Side-chain replacements in a minibinder against a Bacteroidota thioredoxin domain

A loop tryptophan, immediately ahead of the Cys-Ala-Pro-Cys motif, is the most distinctive residue of the site considered here. The target is a thioredoxin domain-containing protein from Bacteroidota, and its partner is a 64-residue minibinder. All structures and changes in binding are computed, not measured.

Target sequence: MKYFALFAFTVLFSLQIQAQKVVVYDNYTALEKAVLSDVNTTYVVNFWATWCAPCVKELPHFEQLNSENKKVKVVLVSLDFQNQYEAKLLPFLKKKDIKSEVVLLTDKDYNTWLPAVDKDWSGSIPATLIIKNGKKVFVEKMFASYDELNQYVNSTIN

Starting binder sequence: MSEDLERRIRALLSDAPELYEPFLAFLAKNGGDVEGLSDDELADLIEYFRPFHARKEGRRKRRQ

Predicted complex (target, then binder):
């Protein structure tokens, strides 16, 4: 009896926590501090949105990177709008079975946070920010394959 | 692009009609299927576009 009750409780608890929530940040500095600040982690940050076709096309490469390159942690920063969170973003993540960490950035002060990411960033997406030991490398490109992405990342962090 | 989407974009840009063609160029390069966006979502996309366009214009002028 005790083992059945404990087992049922742990199963129900596990099912509840499998529903991944996407944390929403309305300020880039807050996102950076909360998500991108572990000095022992090398981050590969992808800026994307569900409305961005080239972003969506390359997402499988970032998913493969996150699962296969143990030197990095992929963070997918969605630029979807606040009213798209439940209607577009969450259904998209479920449909695509996205495993990487996803956060939603709704900071509308573009003239402040875009240059904070990279002073020359046009705001075009997809874009990738690589962070290792405080060193930042930024590129505005769509990666055509996993091999291209993985080679670029490894060359950048070595 | 549907006539409905075109009309809605023109309405949202009525205060700055000179931005219409640059915004269409932005959509062609950076957007996917935007036909299903509500007017509020289109307005938000245009608000993202405005500083993007201003930064490109500033960079172009500096290079001249």
């Amino acid at each position: 009896m005790k083992y059945f009750a404990l087992f049922a409780f742990t199963v129900l608890f596990s099912l509840q926590i499998q529903a991944q929530k996407v944390v929403v940040y309305d300020n880039y500095t807050a996102l950076e501090k909360a998500v991108l600040s572990d000095v022992n982690t090398t981050y590969v940050v992808n800026f994307w949105a569900t409305w961005c076709a080239p972003c969506v096309k390359e997402l499988p490469h970032f998913e493969q990177l996150n699962s296969e390159n143990k030197k990095v942690k992929v963070v997918l920063v969605s630029l979807d709008f606040q009213n798209q969170y439940e209607a577009k973003l969450l259904p998209f993540l479920k449909k695509k079975d996205i495993k990487s960490e996803v956060v939603l950035l709704t900071d509308k002060d573009y003239n402040t946070w875009l240059p904070a990411v990279d002073k020359d960033w046009s705001g075009s997406i997809p874009a990738t920010l690589i962070i290792k030991n405080g060193k930042k490398v930024f590129v505005e490109k769509m990666f055509a394959s996993y091999d291209e992405l993985n080679q670029y990342v490894n060359s950048t962090i070595n | 692009m549907s006539e409905d989407l075109e009309r809605r974009i023109r309405a949202l840009l009525s205060d700055a009609p000179e931005l219409y063609e640059p915004f269409l160029a932005f959509l062609a390069k950076n957007g996917g299927d935007v036909e299903g966006l509500s007017d509020d979502e289109l307005a938000d996309l245009i608000e993202y576009f405005r500083p993007f366009h201003a930064r490109k214009e500033g960079r172009r002028k500096r290079r001249q």

The starting design, initially the best design so far, meets the target mainly through helix 3. Its Glu41, Asp44, Leu45, Tyr48 and Pro51 lie across target Gln84, Phe81, Trp51 and Tyr110. Farther along the helix, Phe52, Arg55 and Arg59 face the target loop running from Asp120 to Ser124. Each mutant carries two replacements in the binder, made in the best design so far and judged against it.

Following E41Q and P51S, the binder is predicted to bind about as strongly as before. Gln41 keeps the contact with target Gln84, reaches Phe81 and adds hydrogen bonds to Asn83 and Gln84, while Ser51 rests against target Tyr110 as the proline did. The new bonds may only repay the cost of displacing water. Neither replacement is kept.

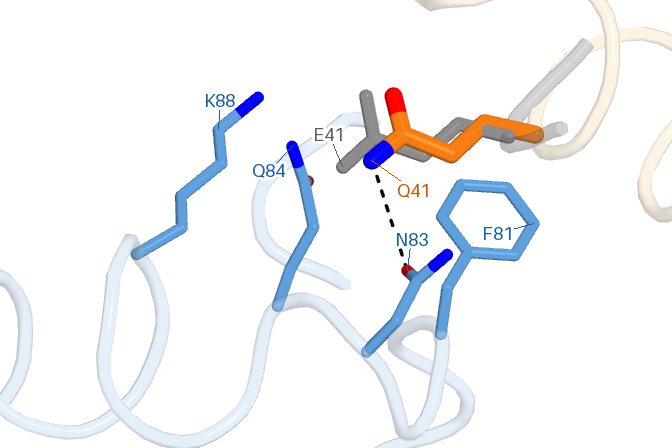
E41Q beside target Phe81, Asn83 and Gln84, with the old side chain in gray, the new one in orange and target residues in blue. The close-ups each come from a single predicted structure, whose polar contacts are dashed; the text goes by what most predictions agree on, which may be fewer bonds.

L45P with Y48Q probably leaves the binder holding the target less tightly, according to the prediction. Leu45 and Tyr48 both lay against target Trp51, and the tyrosine also hydrogen-bonded to the Gly123 backbone. The mutant cannot be placed reliably, so its contacts are unknown. Proline may distort helix 3, and glutamine offers no aromatic surface. The starting design stands.

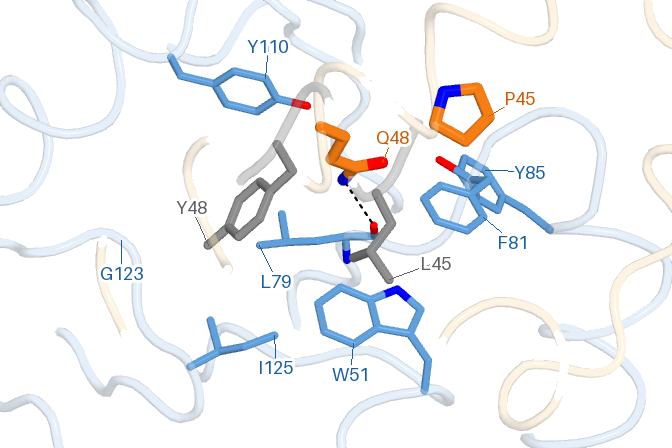
L45P and Y48Q with target Trp51, Phe81, Tyr110 and Gly123.

In predicted binding, the F52V and K56E mutant far outperforms the best design so far. Val52 stays against target Ser122 and Gly123 but gives up the phenylalanine's contact with Ser124. Where Lys56 had no stable partner, Glu56 touches target Ser122 and hydrogen-bonds to Ser124, despite the like charge of Glu140 nearby. Elsewhere, binder Asn30 and Arg55 gain contacts with target Trp51 and Ser122 respectively, and binder Gly32 loses its backbone bond to Trp51. A smaller residue may let the helix settle closer to the loop, but the two effects cannot be separated. Both replacements are carried forward.

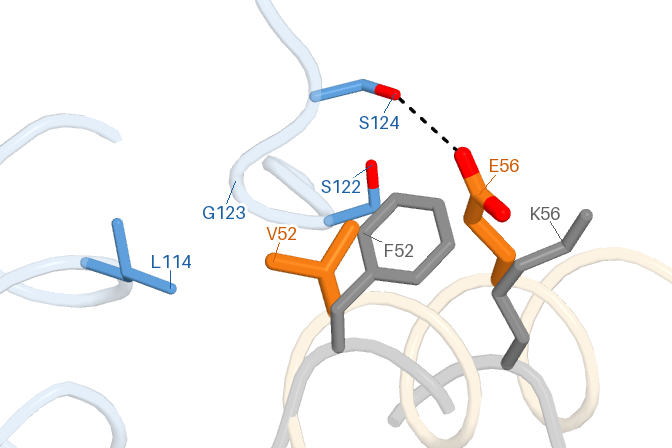
F52V and K56E next to target Ser122, Gly123 and Ser124.

For N30H with G32A, the computed verdict is beneficial. In helix 2, His30 preserves the asparagine's contact with target Trp51 and its backbone bond to Ala53. It trades contact with target Cys52 for Ile125, and hydrogen-bonds to Ser124 and the Ile125 backbone. Binder Lys29 also bonds to Ser124, as Glu56 ceases to. Loop residue Ala32, like the glycine, only grazes target Trp51. The contacts suggest a good fit for the polar imidazole ring, though it is not tested alone. Both replacements are kept.

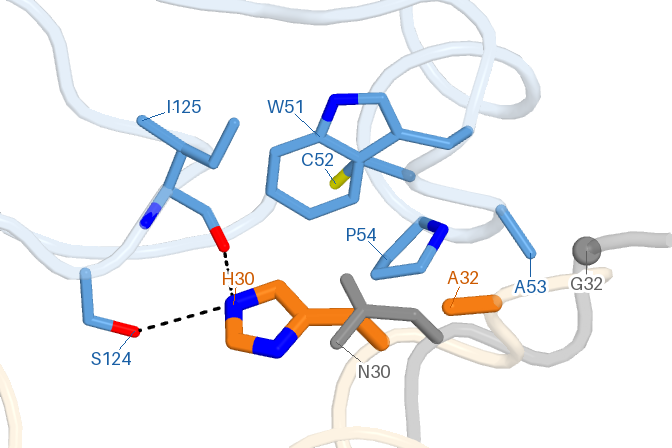
N30H and G32A near target Trp51, Ala53, Ser124 and Ile125.

After D40G and E47T, modelled binding is about as strong as before. Binder position 40 is marginal to target Asn83 with either residue. Thr47 forfeits the glutamate's salt bridge to target Lys108 and merely brushes Tyr110, and the bond from binder His30 to target Ser124 disappears. Neither lost interaction therefore seems essential. The mutant is set aside.

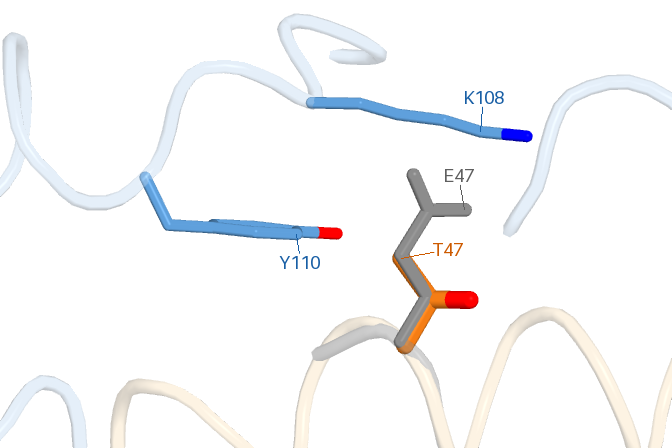
E47T with target Lys108 and Tyr110.

D44T and R55E are expected to leave the binder bound far less tightly, and are not retained. Thr44 still touches target Phe81 but lacks the aspartate's salt bridge to Lys108. Arg55 lay along target Leu114, Pro115 and Ser122 and hydrogen-bonded to the backbone of Lys119 and Trp121, whereas Glu55 keeps only the Ser122 contact. A carboxylate cannot donate hydrogen bonds to backbone carbonyls, which plausibly explains part of the loss. Binder Arg62 also loses its salt bridge to target Asp120.

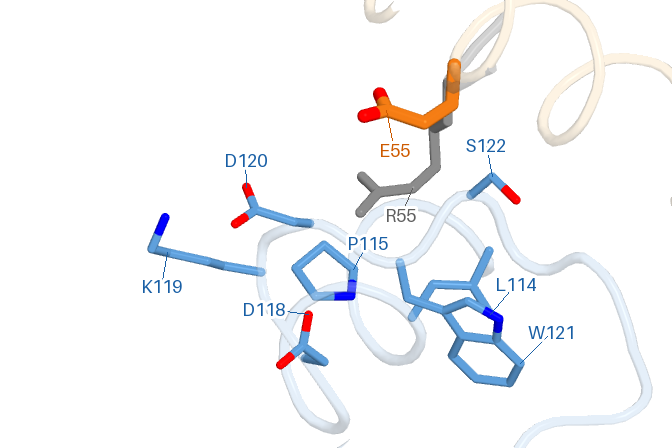
R55E beside target Leu114, Pro115, Lys119, Trp121 and Ser122.

The E56N and R59Y mutant falls far below the best design so far in computed binding. Asn56 removes a negative charge near target Glu140 but almost leaves Ser122. Tyr59 finds no lasting partner, where the arginine bonded to the backbone of target Asp120 and paired with Glu140. This acidic patch appears to suit a long, positive side chain, although either replacement could contribute. Both are dropped.

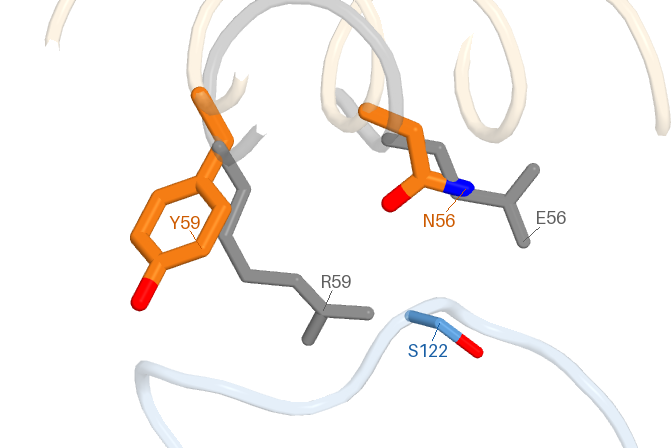
E56N and R59Y near target Ser122, with the old binder superimposed on the new pose.

The pair H30Y and L37V is predicted to be inconsequential. Tyr30 retains the histidine's bonds to the backbone of target Ala53 and Ile125, and adds contact with Cys52 and Pro54 while losing the Ser124 bond. Either ring seems to fit here. In the binder's loop, Leu37 scarcely reached target Gln84 and Lys88, and Val37 only skims the latter. The design stays unchanged.

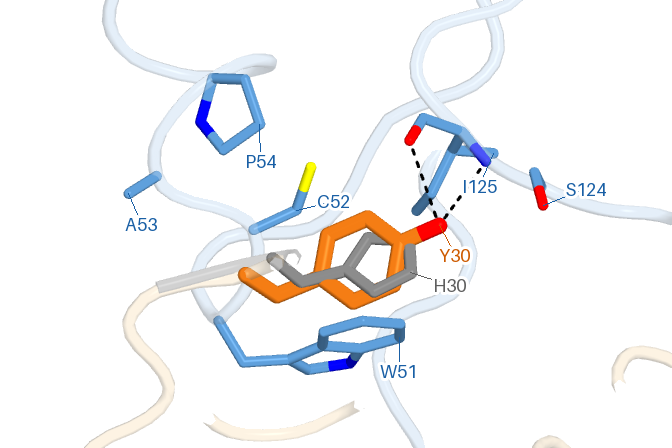
H30Y among target Trp51, Cys52, Ala53, Pro54 and Ile125.

With L45I and R55K, the binder is predicted to bind more weakly. Ile45 holds target Phe81 but loses the leucine's contact with Trp51. Lys55 hydrogen-bonds to target Asn111 in place of the Lys119 and Trp121 backbone, and no longer meets Pro115. Since hydrophobicity and charge are conserved, side-chain shape probably matters at one or both positions. Neither replacement is adopted.

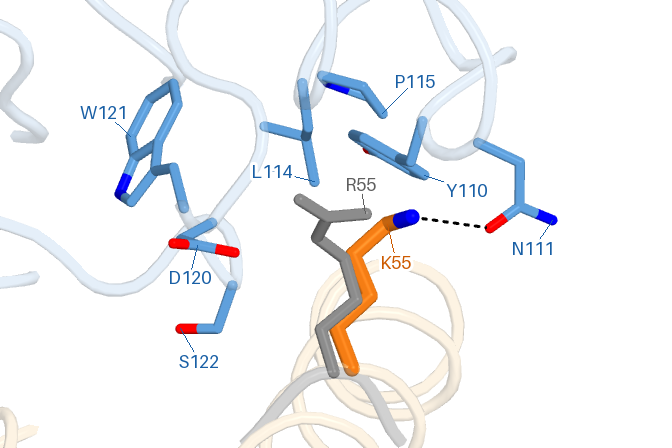
R55K with target Asn111, Leu114, Pro115, Trp121 and Ser122.

E47Y with R62K probably leaves modelled binding just as tight. Tyr47 exchanges the salt bridge to target Lys108 for packing against both Lys108 and Tyr110, while Lys62 fails to maintain the arginine's pairing with target Asp120. These changes may each be small, or they may cancel. The mutant is not taken forward.

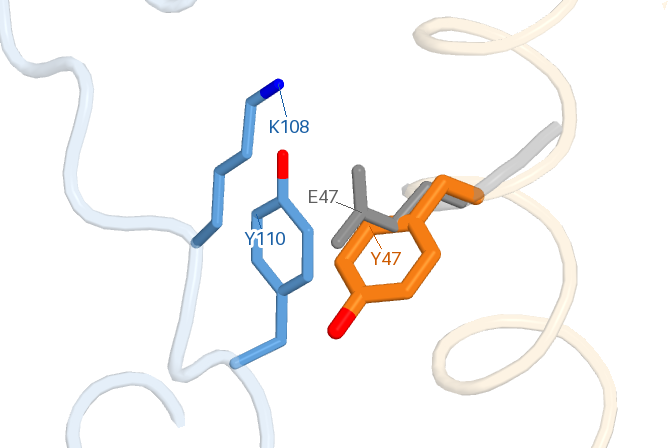
E47Y alongside target Lys108 and Tyr110.

The predicted binding of the D44P and R55L mutant greatly underperforms that of the best design so far. Pro44 touches target Phe81 without the salt bridge to Lys108, and may strain helix 3. Of the arginine's partners, Leu55 retains only target Leu114, having no polar group to offer the loop backbone. Binder Glu41 also comes away from target Gln84. Both replacements are discarded.

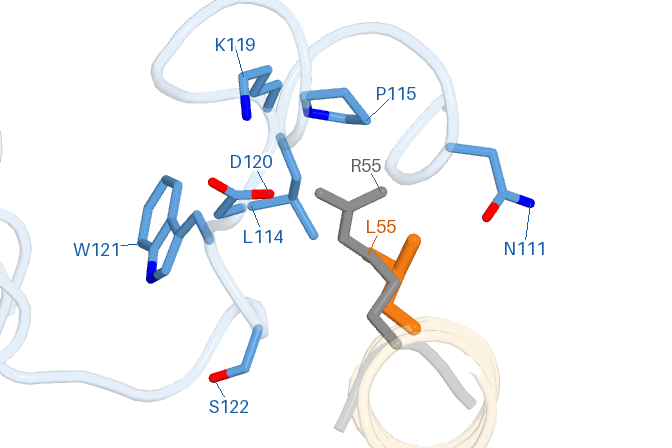
R55L near target Leu114, Pro115, Lys119 and Trp121.

For K29E with E47R, the computed verdict is neutral. Glu29 loses the lysine's hydrogen bond to target Ser124, and Arg47 lies against target Lys108, putting a like charge where there was a salt bridge. Tolerance of two charge reversals suggests that these binder positions are peripheral, perhaps screened by water. Neither change is kept.

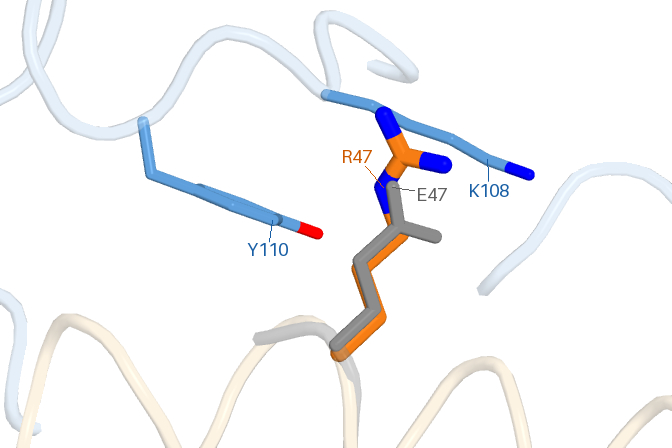
E47R beside target Lys108 and Tyr110.

Following D44Y and V52T, the binder is expected to bind more weakly. Tyr44 contacts target Phe81 and Asn83 but cannot form the salt bridge to Lys108. Thr52, similar in size to valine but more polar, touches only target Gly123, where Val52 in the best design so far spans Ser122 to Ser124. Either loss could account for the decline, and the mutant is set aside.

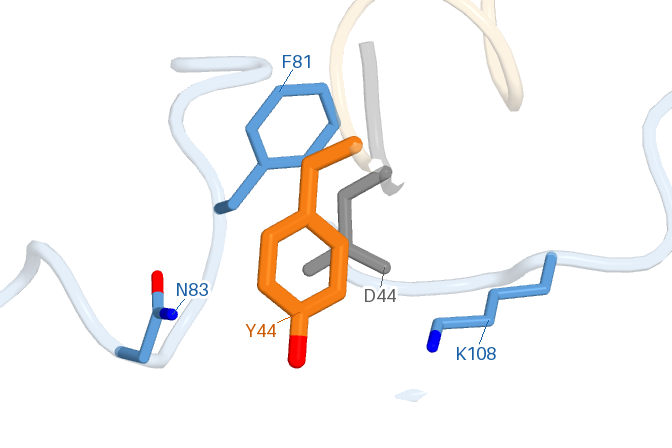
D44Y with target Phe81, Asn83 and Lys108.

F26W and E47K are predicted to leave the binder much less tightly bound, and are dropped. In helix 2, Trp26 meets target Trp51 as the phenylalanine did, while Lys47 loses the pairing with target Lys108. Binder Lys29, His30 and Val52 each lose an interaction with target Ser124, although Glu56 gains one. These contacts do not readily explain so large a fall. Since position 47 has accepted arginine, crowding by the larger ring at 26 is a reasonable but untested inference.

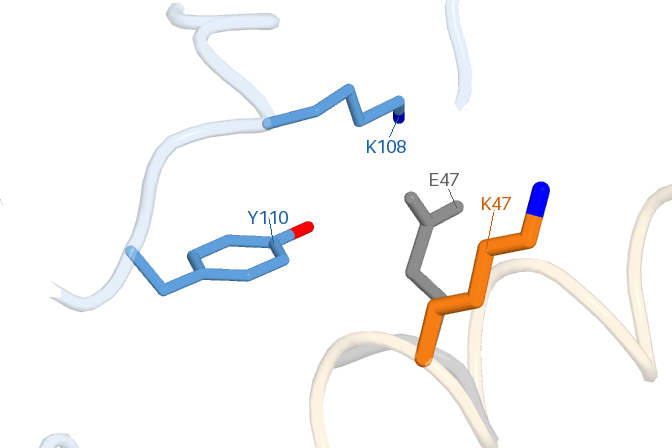
E47K near target Lys108 and Tyr110.

In modelled binding, the R55L and E56H mutant trails the best design so far by a wide margin. Leu55 again holds only target Leu114, without the arginine's two bonds to the loop backbone, and His56 hardly reaches target Ser122, against which the glutamate rested. Binder Glu41 once more separates from target Gln84. Two large losses that share R55L suggest that the arginine matters, although it is never replaced alone. Neither replacement is retained.

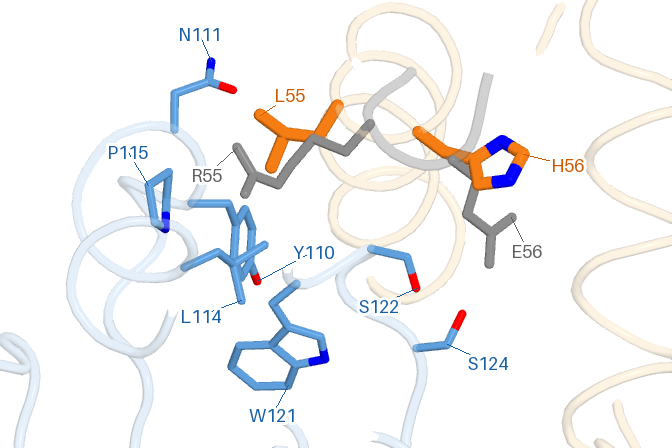
R55L and E56H with target Leu114, Pro115, Trp121 and Ser122.

K29R with E47H is computed to be of little consequence for binding. Arg29 gives up the lysine's hydrogen bond to target Ser124. His47 lies against target Lys108 and Tyr110, substituting a bond to the Lys108 backbone for the salt bridge. Both binder positions again appear permissive, and the design is unchanged.

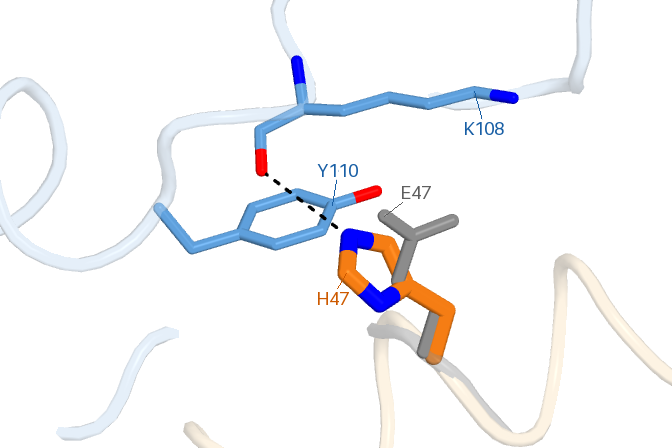
E47H next to target Lys108 and Tyr110.

Following L37W and E47Y, the binder is predicted to bind more strongly. Where Leu37 only skirted the target, Trp37 extends from the binder's loop onto target Trp51, Phe81 and Gln84. Tyr47 again rests on target Lys108 and Tyr110 at the expense of the salt bridge. Because E47Y brought no gain alongside R62K, the broad indole ring meeting two aromatic residues is the likelier source of the improvement, though no mutant isolates it. Both replacements are kept.

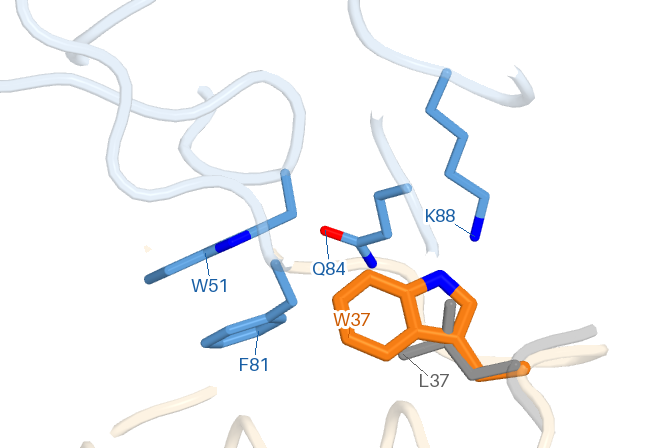
L37W with target Trp51, Phe81, Gln84 and Lys88.

This last mutant is the best design overall. It carries N30H, G32A, L37W, E47Y, F52V and K56E, has a confidently modelled interface, and is predicted to bind far better than the starting design.

Final binder sequence: MSEDLERRIRALLSDAPELYEPFLAFLAKHGADVEGWSDDELADLIYYFRPVHAREEGRRKRRQ

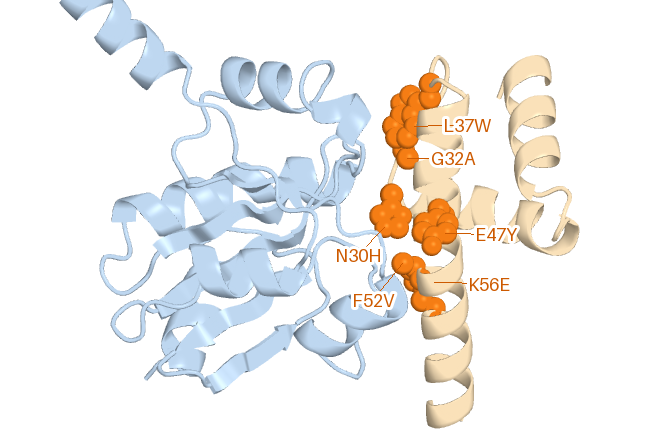
The whole final complex, with the target in pale blue, the binder in pale orange and the side chains that differ from the start as orange spheres.

Taken together, the predictions favor a binder that surrounds target Trp51 and Phe81 with aromatic and nonpolar side chains, here Phe26, Trp37, Leu45 and Tyr48. Beside them, binder position 30 suits a ring able to hydrogen-bond, either histidine or tyrosine. Along the target loop from Lys119 to Ser124, they favor a small nonpolar residue at binder position 52 together with glutamate at 56, and arginines at 55 and 59 to bond to the loop backbone. Aspartate at 44, paired with target Lys108, is also worth retaining, whereas binder positions 29 and 47 tolerate varied chemistry. With the caution that every replacement is assessed as one of a pair, the predictions argue against proline at 44 or 45, a larger ring at 26 and, most consistently, the loss of Arg55.